# Fitting a nanobody to a Rhodobacterales DNA-binding protein

A phenylalanine projected from one helix of the target, a DNA-binding protein from Rhodobacterales, and its ring met both the loops and the framework of the starting nanobody. Every structure and binding outcome described here was computed, and none was measured.

Target sequence: MTAAATNLYLSVDQVALRYNVSKDSIWRWKRKGDFPAPVKLGGTTTRWRLADIEQWEVELACGFVASLSFEPDALMGR

Starting nanobody: QVQLVETGGGSVQAGDSLTLSCAASERIAGLIVMGWYRQVPGKEREPVAALLWTGRPVNYADSVEGRFTISRDNAKNTMYLRMSSLKPEDTAVYYCAADVIDDDGRYYIYWGQGTQVTVSS

Computed backbone of the complex, before any changes:
């Protein structure tokens, strides 16, 4: 018996908890275009597929490591 | 606001092991990735290892694969780099970094101040 990958679906509350941010932040991230798009379950319920979230995280991590944009001194806003 | 503090650096001999720690002052909002970087004086900083906020490793530099292990203790907001089979070419200042997304969707990188690792032959 093959263990089938069951796609987990996260509510906006669960996504916000995942990153320790507000729900409003999750909607802003989606609006800006880089965060994964949600799906509709049963045609009415908005959720994020965990697999899409995890893929997005991996892609950011790979870009983060491969990019030479990391700097030892980040003079964040002054 | 968030401060990253590296500890565990020092002087060792080739073949020895050393574990670096990077403690965050608090649970980091918007945390996506943490990683270790190193810099030899006169050279550009290079990535060493990175993991997702969940603690899942996502990359190792070819020069350290099989010798270094990155990990995170979620309960302590602390990331580790276990370095084994150290070589003189591993001598560098090691920095931890955290890549975060703020409320407005902007990407920020928090850096620690670095910890020296010196490996003598």
């Amino acid at each position: 018996m093959t263990a089938a990958a069951t796609n987990l679906y996260l509510s906006v509350d669960q996504v916000a908890l995942r990153y320790n941010v507000s729900k409003d932040s999750i909607w802003r991230w989606k609006r800006k275009g880089d965060f994964p798009a949600p799906v509709k379950l049963g045609g009415t319920t908005t959720r994020w597929r965990l697999a899409d979230i995890e893929q997005w995280e991996v892609e950011l991590a790979c870009g983060f490591v491969a990019s030479l944009s990391f700097e030892p001194d980040a003079l964040m806003g002054r | 606001q968030v401060q990253l503090v590296e500890t565990g650096g020092g002087s060792v001999q080739a073949g020895d092991s050393l574990t670096l720690s990077c403690a965050a002052s608090e649970r980091i909002a918007g945390l996506i990735v943490m990683g270790w970087y190193r810099q030899v004086p006169g050279k550009e900083r290079e990535p060493v290892a990175a993991l997702l906020w969940t603690g899942r490793p996502v990359n190792y530099a070819d020069s350290v694969e099989g010798r270094f292990t990155i990990s995170r203790d979620n309960a302590k907001n602390t990331m580790y780099l276990r370095m084994s089979s150290l070589k003189p070419e591993d001598t560098a200042v090691y920095y931890c970094a955290a890549d975060v997304i703020d409320d407005d969707g902007r990407y920020y990188i928090y850096w620690g101040q670095g910890t020296q690792v010196t490996v003598s032959s």

Residues are numbered sequentially along each chain, not by an antibody scheme. The phenylalanine, target F64, shared a helical surface with W56, E57, L60, A61 and V65. Of the nanobody's binding loops, CDR1 reached from there to target Y19 and N20, CDR2 lay beside E57, and CDR3 extended to S25, R28 and W29. Each round applied substitutions to the running best, initially the starting nanobody.

## Round 1: R56I/D104S

Binder R56 in CDR2 grazed target V58, and the backbone of D104 in CDR3 hydrogen-bonded to target K32. By the model, the variant was about as likely to bind as the start, which remained the running best. I56 found no steady partner and S104 only brushed target R28 and K32, suggesting that the K32 bond was dispensable.

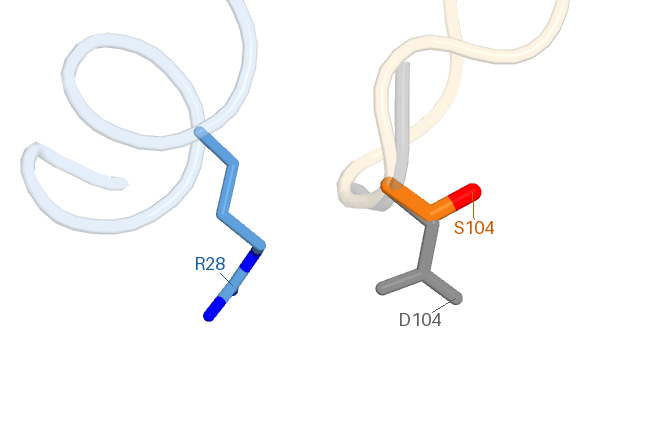
D104S beside target R28, with the old side chain gray, the new one orange and the target blue. The close-ups each come from a single predicted structure, whose polar contacts are dashed; some don't hold up in repeat predictions, and the text doesn't count them.

## Round 2: D99F/Y107R

In CDR3, D99 lay against target F64, and Y107 against target L60. The model judged this design more likely to bind, and it became the running best. F99 covered both target residues, R107 only skimmed L60 and L75, and binder I109 gained a backbone hydrogen bond with target G77. Replacing a carboxylate on a hydrophobic surface plausibly helped, although neither substitution was tested alone.

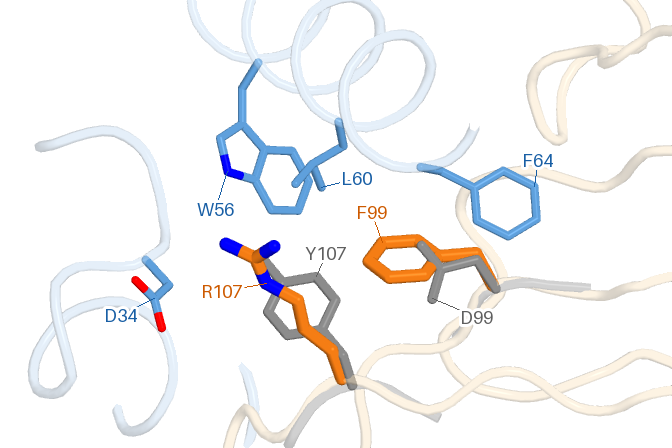
D99F/Y107R with target W56, L60 and F64.

## Round 3: L31F/I32A

In CDR1, L31 grazed target Y19, while I32 nestled among target Y19, W56 and L60. Binding became less likely in the model, and the pair was dropped. F31 reached target W56, E57, L60 and F64, but A32 held no steady contact and binder W53 lost its hydrogen bond to E57. The new ring apparently could not stand in for the isoleucine.

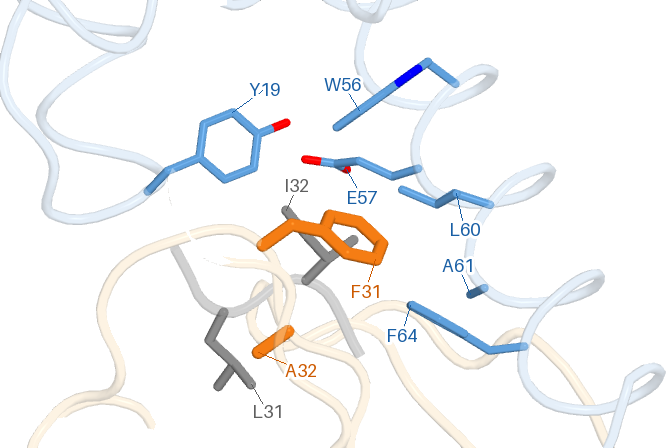
L31F/I32A among target Y19, W56, E57, L60 and F64.

## Round 4: L31M/R107I

Binder L31 lightly touched target Y19, as R107 did target L60 and L75. The variant was less likely to bind, by the model, and was set aside. M31 still only grazed Y19, while I107 settled on L60. The pose shifted, separating binder V33 from target F64 and breaking the G77 bond, which may have outweighed the added packing.

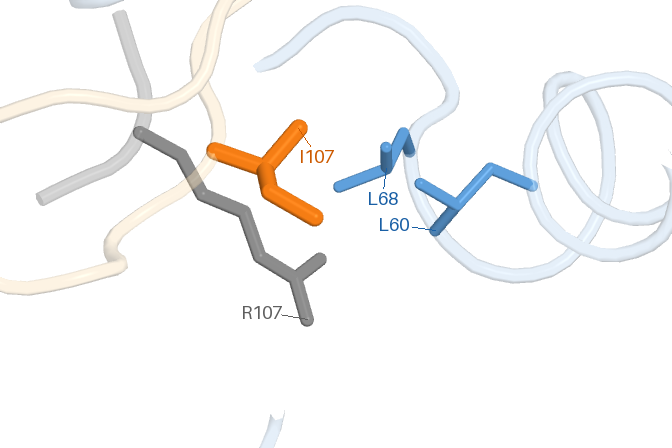
R107I with target L60 and L68.

## Round 5: A29S/I32V/V100I

Binder A29 skimmed target Y19, N20 and V21, I32 rested on Y19, W56 and L60, and V100 had no steady partner. Together the substitutions lowered the modelled likelihood of binding and were discarded. S29 hydrogen-bonded to target N20, V32 kept the same neighbours and added E57, and I100 stayed unengaged. The G77 bond disappeared. Valine may have filled its pocket less fully, but the contacts gave no clear explanation.

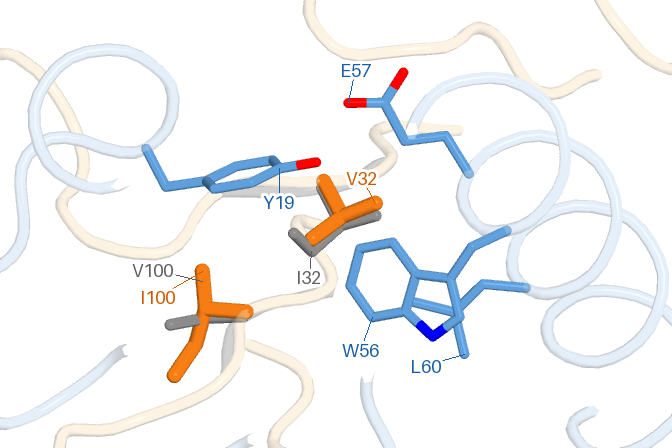
I32V/V100I with target Y19, W56, E57 and L60.

## Round 6: L31Y/D103E

Binder L31 sat at the edge of target Y19, and D103 in CDR3 hydrogen-bonded to target S25. The model rated the result less likely to bind, so the running best stood. Y31 gained nothing, and E103 bonded to target R28 through its backbone. Losing the S25 and G77 bonds may have contributed, as may the extra bulk at position 31.

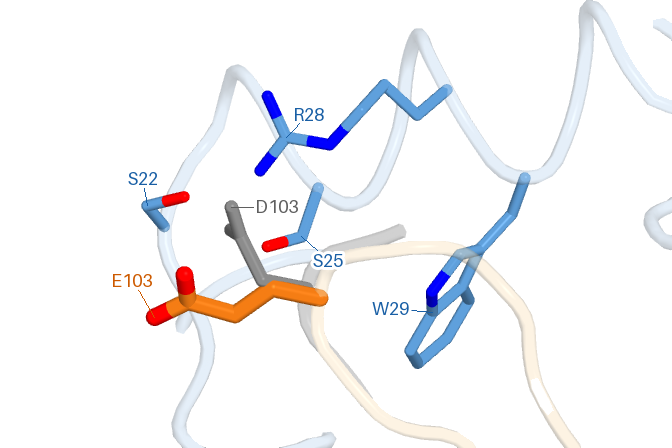
D103E near target S22, S25, R28 and W29.

## Round 7: D103N/G105Q

Binder D103 bonded to target S25, while G105 brushed target W29, K32 and D34. This design came out less likely to bind in the model and was not kept. N103 preserved the S25 bond, Q105 pressed against the glycine's former neighbours, and binder D104 formed a salt bridge with target R28. However, binder Y37 left F64, F99 left L60, and the G77 bond broke, so local gains may have cost fit elsewhere.

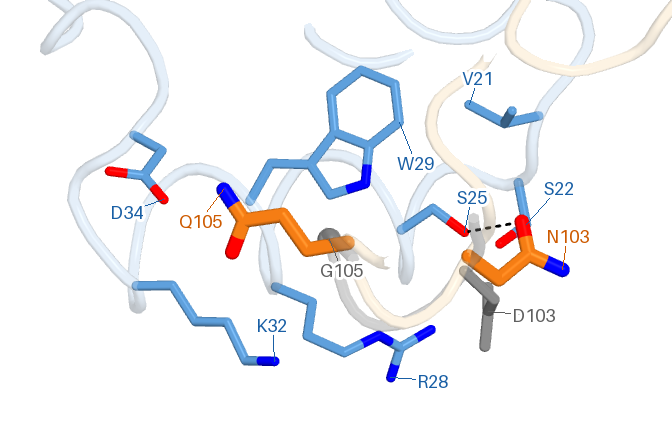
D103N/G105Q with target S25, R28, W29, K32 and D34.

## Round 8: R27K/I28L/R56K

Binder R27 hydrogen-bonded to the backbone of target L17 and R18 and leaned on N20. Binder I28 grazed Y19 and N20, and R56 grazed target V58. The modelled chance of binding hardly moved, and the running best was retained. K27 kept only the N20 contact, L28 remained peripheral, and K56 had no steady partner. The R27 bonds thus seemed expendable, as did the G77 bond, which was also lost.

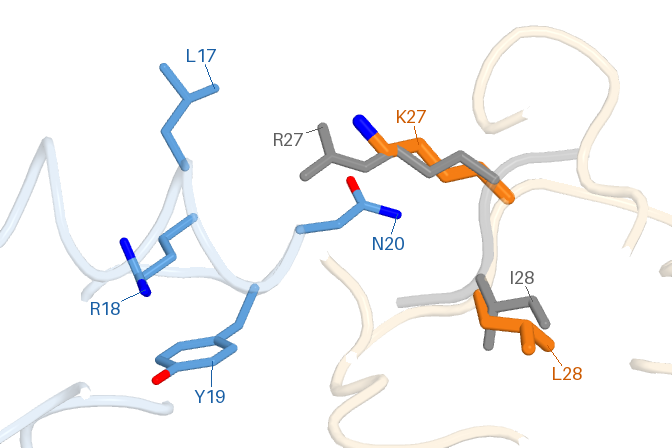
R27K/I28L beside target L17, R18, Y19 and N20.

## Round 9: A29S/Y108E

Binder A29 lay loosely against target Y19, N20 and V21, and Y108 rested on target G77. By the model, the new design was more likely to bind, and both substitutions were carried forward. S29 hydrogen-bonded to the backbone and side chain of target N20, while E108 made no steady contact. A small hydroxyl suited this polar loop and perhaps offset lost packing on target L60, A61 and F64. Yet A29S had also appeared in round 5, so its own effect remained uncertain.

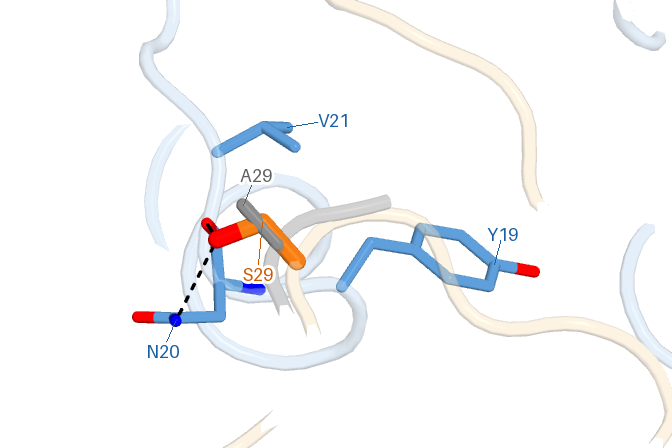
A29S beside target Y19, N20 and V21.

## Round 10: D102L/D103E

Binder D102 bonded to target W29 through its backbone, and D103 bonded to target S25 and R28. The pair made binding more likely in the model, giving a new running best. L102 kept the backbone bond, while the longer E103 added packing against target V21 and S25 and a hydrogen bond to S22. Binder Y37 and I109 regained F64, and F99 regained L60. Either the extra reach or the removal of a charge near W29 could have helped.

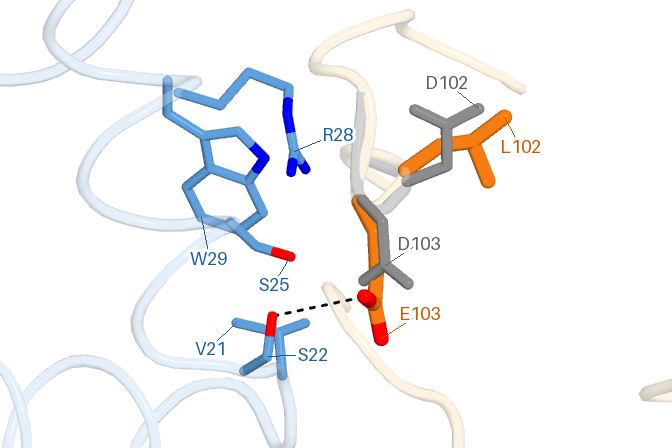
D102L/D103E with target V21, S22, S25, R28 and W29.

## Round 11: I32H/V33I

Binder I32 sat among target Y19, W56, E57 and L60, with V33 against A61 and F64. The model found the variant far less likely to bind, and it was rejected. It could not be placed reliably on the target, so no new contacts could be read. A polar ring probably fitted the largely hydrophobic pocket poorly.

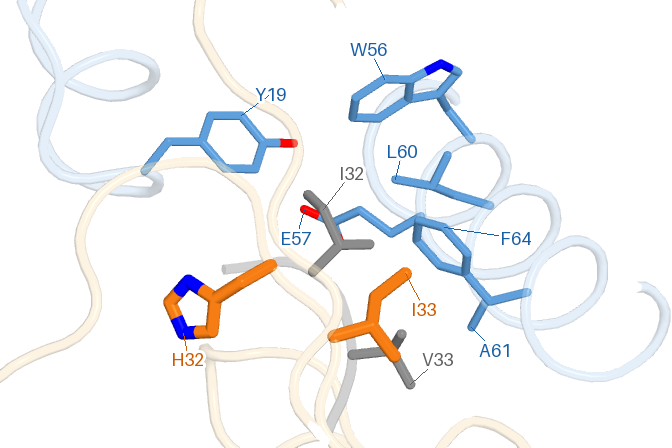
I32H/V33I with target Y19, W56, L60, A61 and F64.

## Round 12: V33I/L102M

Binder V33 touched target A61 and F64, and the L102 backbone bonded to target W29. The resulting design was less likely to bind, by the model, and was dropped. I33 added target L60 and M102 kept the bond, but binder I32 lost E57, perhaps through crowding. Since V33I was present in this milder decline, histidine looked the likelier cause of the large fall in round 11.

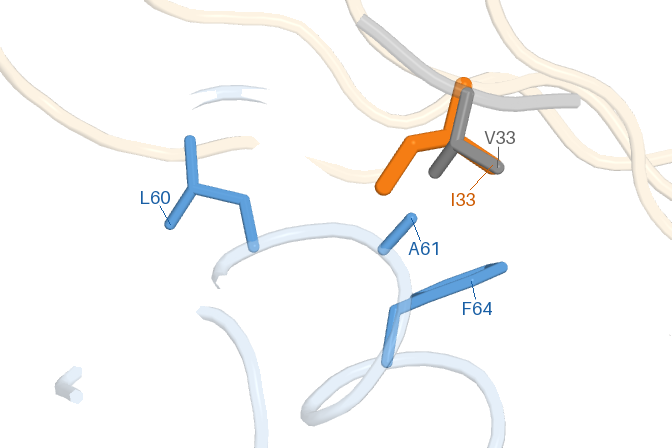
V33I against target L60, A61 and F64.

## Round 13: R56H/I101M/L102I

Binder R56 skimmed target V58, I101 lay on target W29, and L102 made its backbone bond to the same tryptophan. Modelled binding became less likely, leaving the running best in place. H56 had no steady partner, M101 extended to target D34 and W56 as well as W29, and I102 kept the bond. These contacts did not explain the decline.

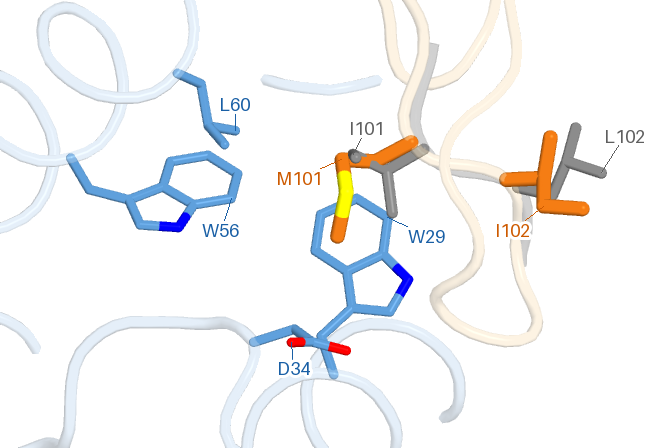
I101M/L102I with target W29, D34, W56 and L60.

## Round 14: R56W/L102V

Binder R56 was again in light contact with target V58, and L102 was bonded to W29. The model ranked this variant less likely to bind, and it was discarded. The new tryptophan found no steady contact, and V102 retained the bond. In a shifted pose, binder T54 met target R18, Y19 and E57, while binder Y37 left F64. Every replacement of L102 had accompanied a decline, hinting at a preference for leucine, though always alongside other substitutions.

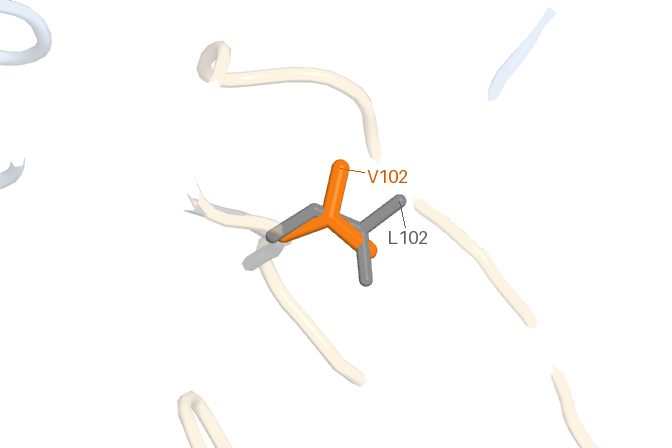
L102V, with no target residue close enough to be drawn.

## Round 15: F99L/E103D/Y110D

Binder F99 covered target L60 and F64, E103 engaged V21, S22, S25 and R28, and Y110 had no steady partner. This combination was more likely to bind in the model and took over as the running best. L99 kept both contacts, D103 held only S25 and R28, and D110 stayed unengaged. Binder A97 now reached F64, and I101 reached target W56. The smaller leucine may have allowed closer seating, although it was not tested alone.

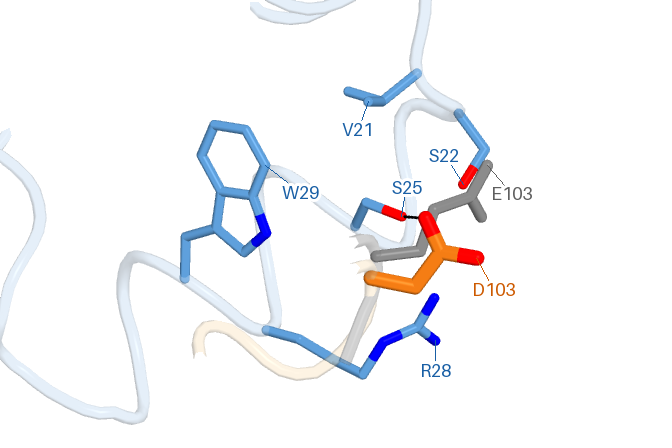
E103D near target V21, S22, S25, R28 and W29.

## Round 16: G30L/D103G

Binder G30 shared a backbone-to-backbone hydrogen bond with target Y19, and D103 bonded to S25 and R28. By the model, binding was far less likely, and neither substitution was kept. L30 leaned on target N20 without the Y19 bond, and binder R27 and S29 lost their bonds to the target backbone. G103 retained only the R28 bond. A side chain at position 30 probably disrupted the close approach of CDR1, though a more flexible CDR3 could also have mattered.

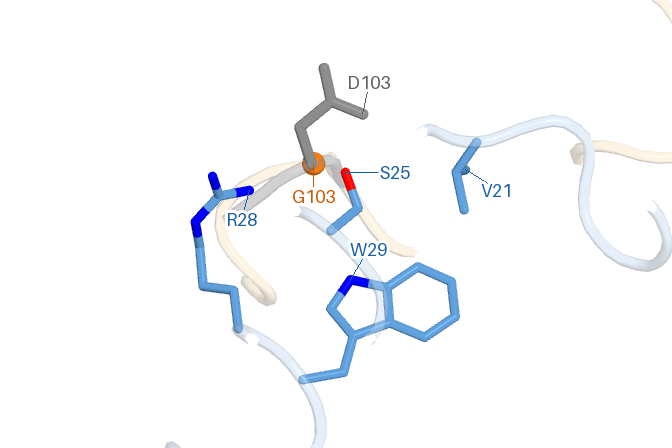
D103G with target V21, S25, R28 and W29.

## Round 17: G35I/G105N

Binder G35 just reached target F64, and G105 brushed W29, K32 and D34. The variant proved far less likely to bind in the model and was set aside. I35 contacted target F64, V65 and L68, and N105 lay against W29 and K32. Meanwhile binder Y37 and A97 lost F64, and N59 lost V65. The isoleucine may have occupied space that the target's ring needed.

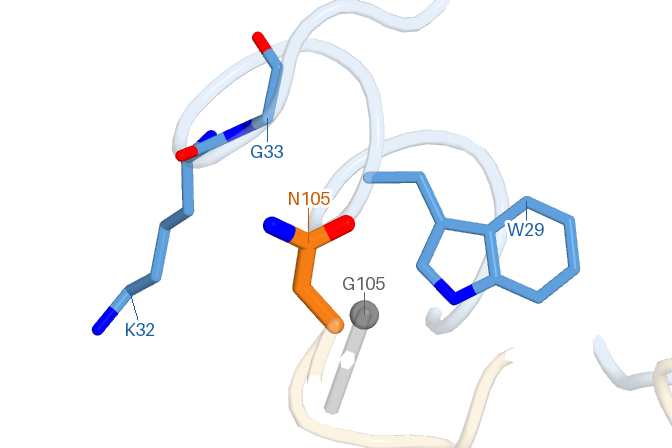
G105N beside target W29, K32 and G33.

## Round 18: D103T/I109T

Binder D103 bonded to target S25 and R28, and I109 rested on F64. The model left this design about as likely to bind as the running best, which stayed. T103 kept only the backbone bond to R28, and T109 merely grazed F64. The S25 bond therefore seemed dispensable, pointing toward G30L as the main liability in round 16.

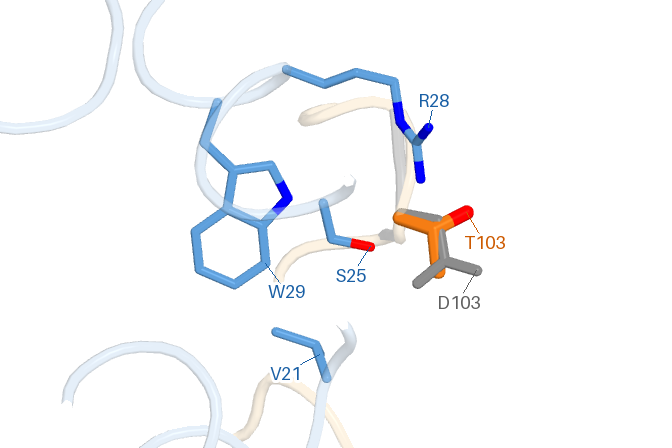
D103T with target V21, S25, R28 and W29.

## The overall best: A29S/D99L/D102L/Y107R/Y108E/Y110D

The design from round 15 was the overall best. By the model it was far more likely to bind than the start, and its interface was predicted with confidence.

Final nanobody: QVQLVETGGGSVQAGDSLTLSCAASERISGLIVMGWYRQVPGKEREPVAALLWTGRPVNYADSVEGRFTISRDNAKNTMYLRMSSLKPEDTAVYYCAALVILDDGRREIDWGQGTQVTVSS

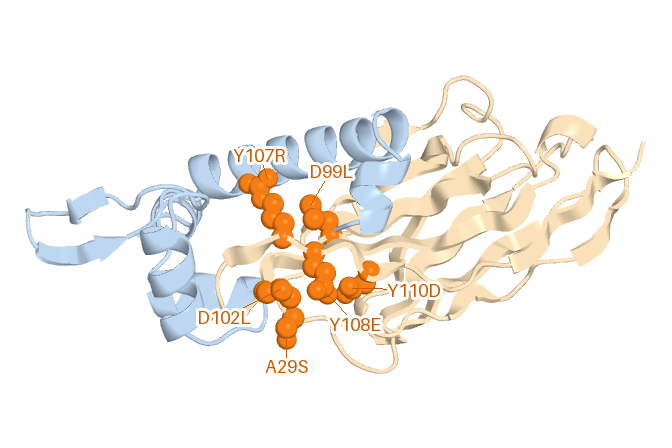
The whole final complex, with the target pale blue, the binder pale orange and the side chains that differ from the start as orange spheres.

## What this target wants from a binder

The predictions favored a close hydrophobic fit around target L60 and F64, supplied by binder V33, Y37, A97 and a nonpolar residue at 99, with G35 leaving room. They also favored isoleucine at 32, among target Y19, W56 and L60. Beside target Y19 and N20, the preferred arrangement was glycine at 30 for backbone pairing and serine at 29 for hydrogen bonding. Near target W29 it was I101, L102 and G105, while position 103 accepted more than one polar side chain.

Because substitutions always came in groups, these preferences remained inferences. The predictions most strongly disfavored designs with bulk at binder 30 or 35 or histidine at 32. They also went against those that shrank I32, replaced L31, or enlarged V33 or G105, even when the new side chain touched more of the target.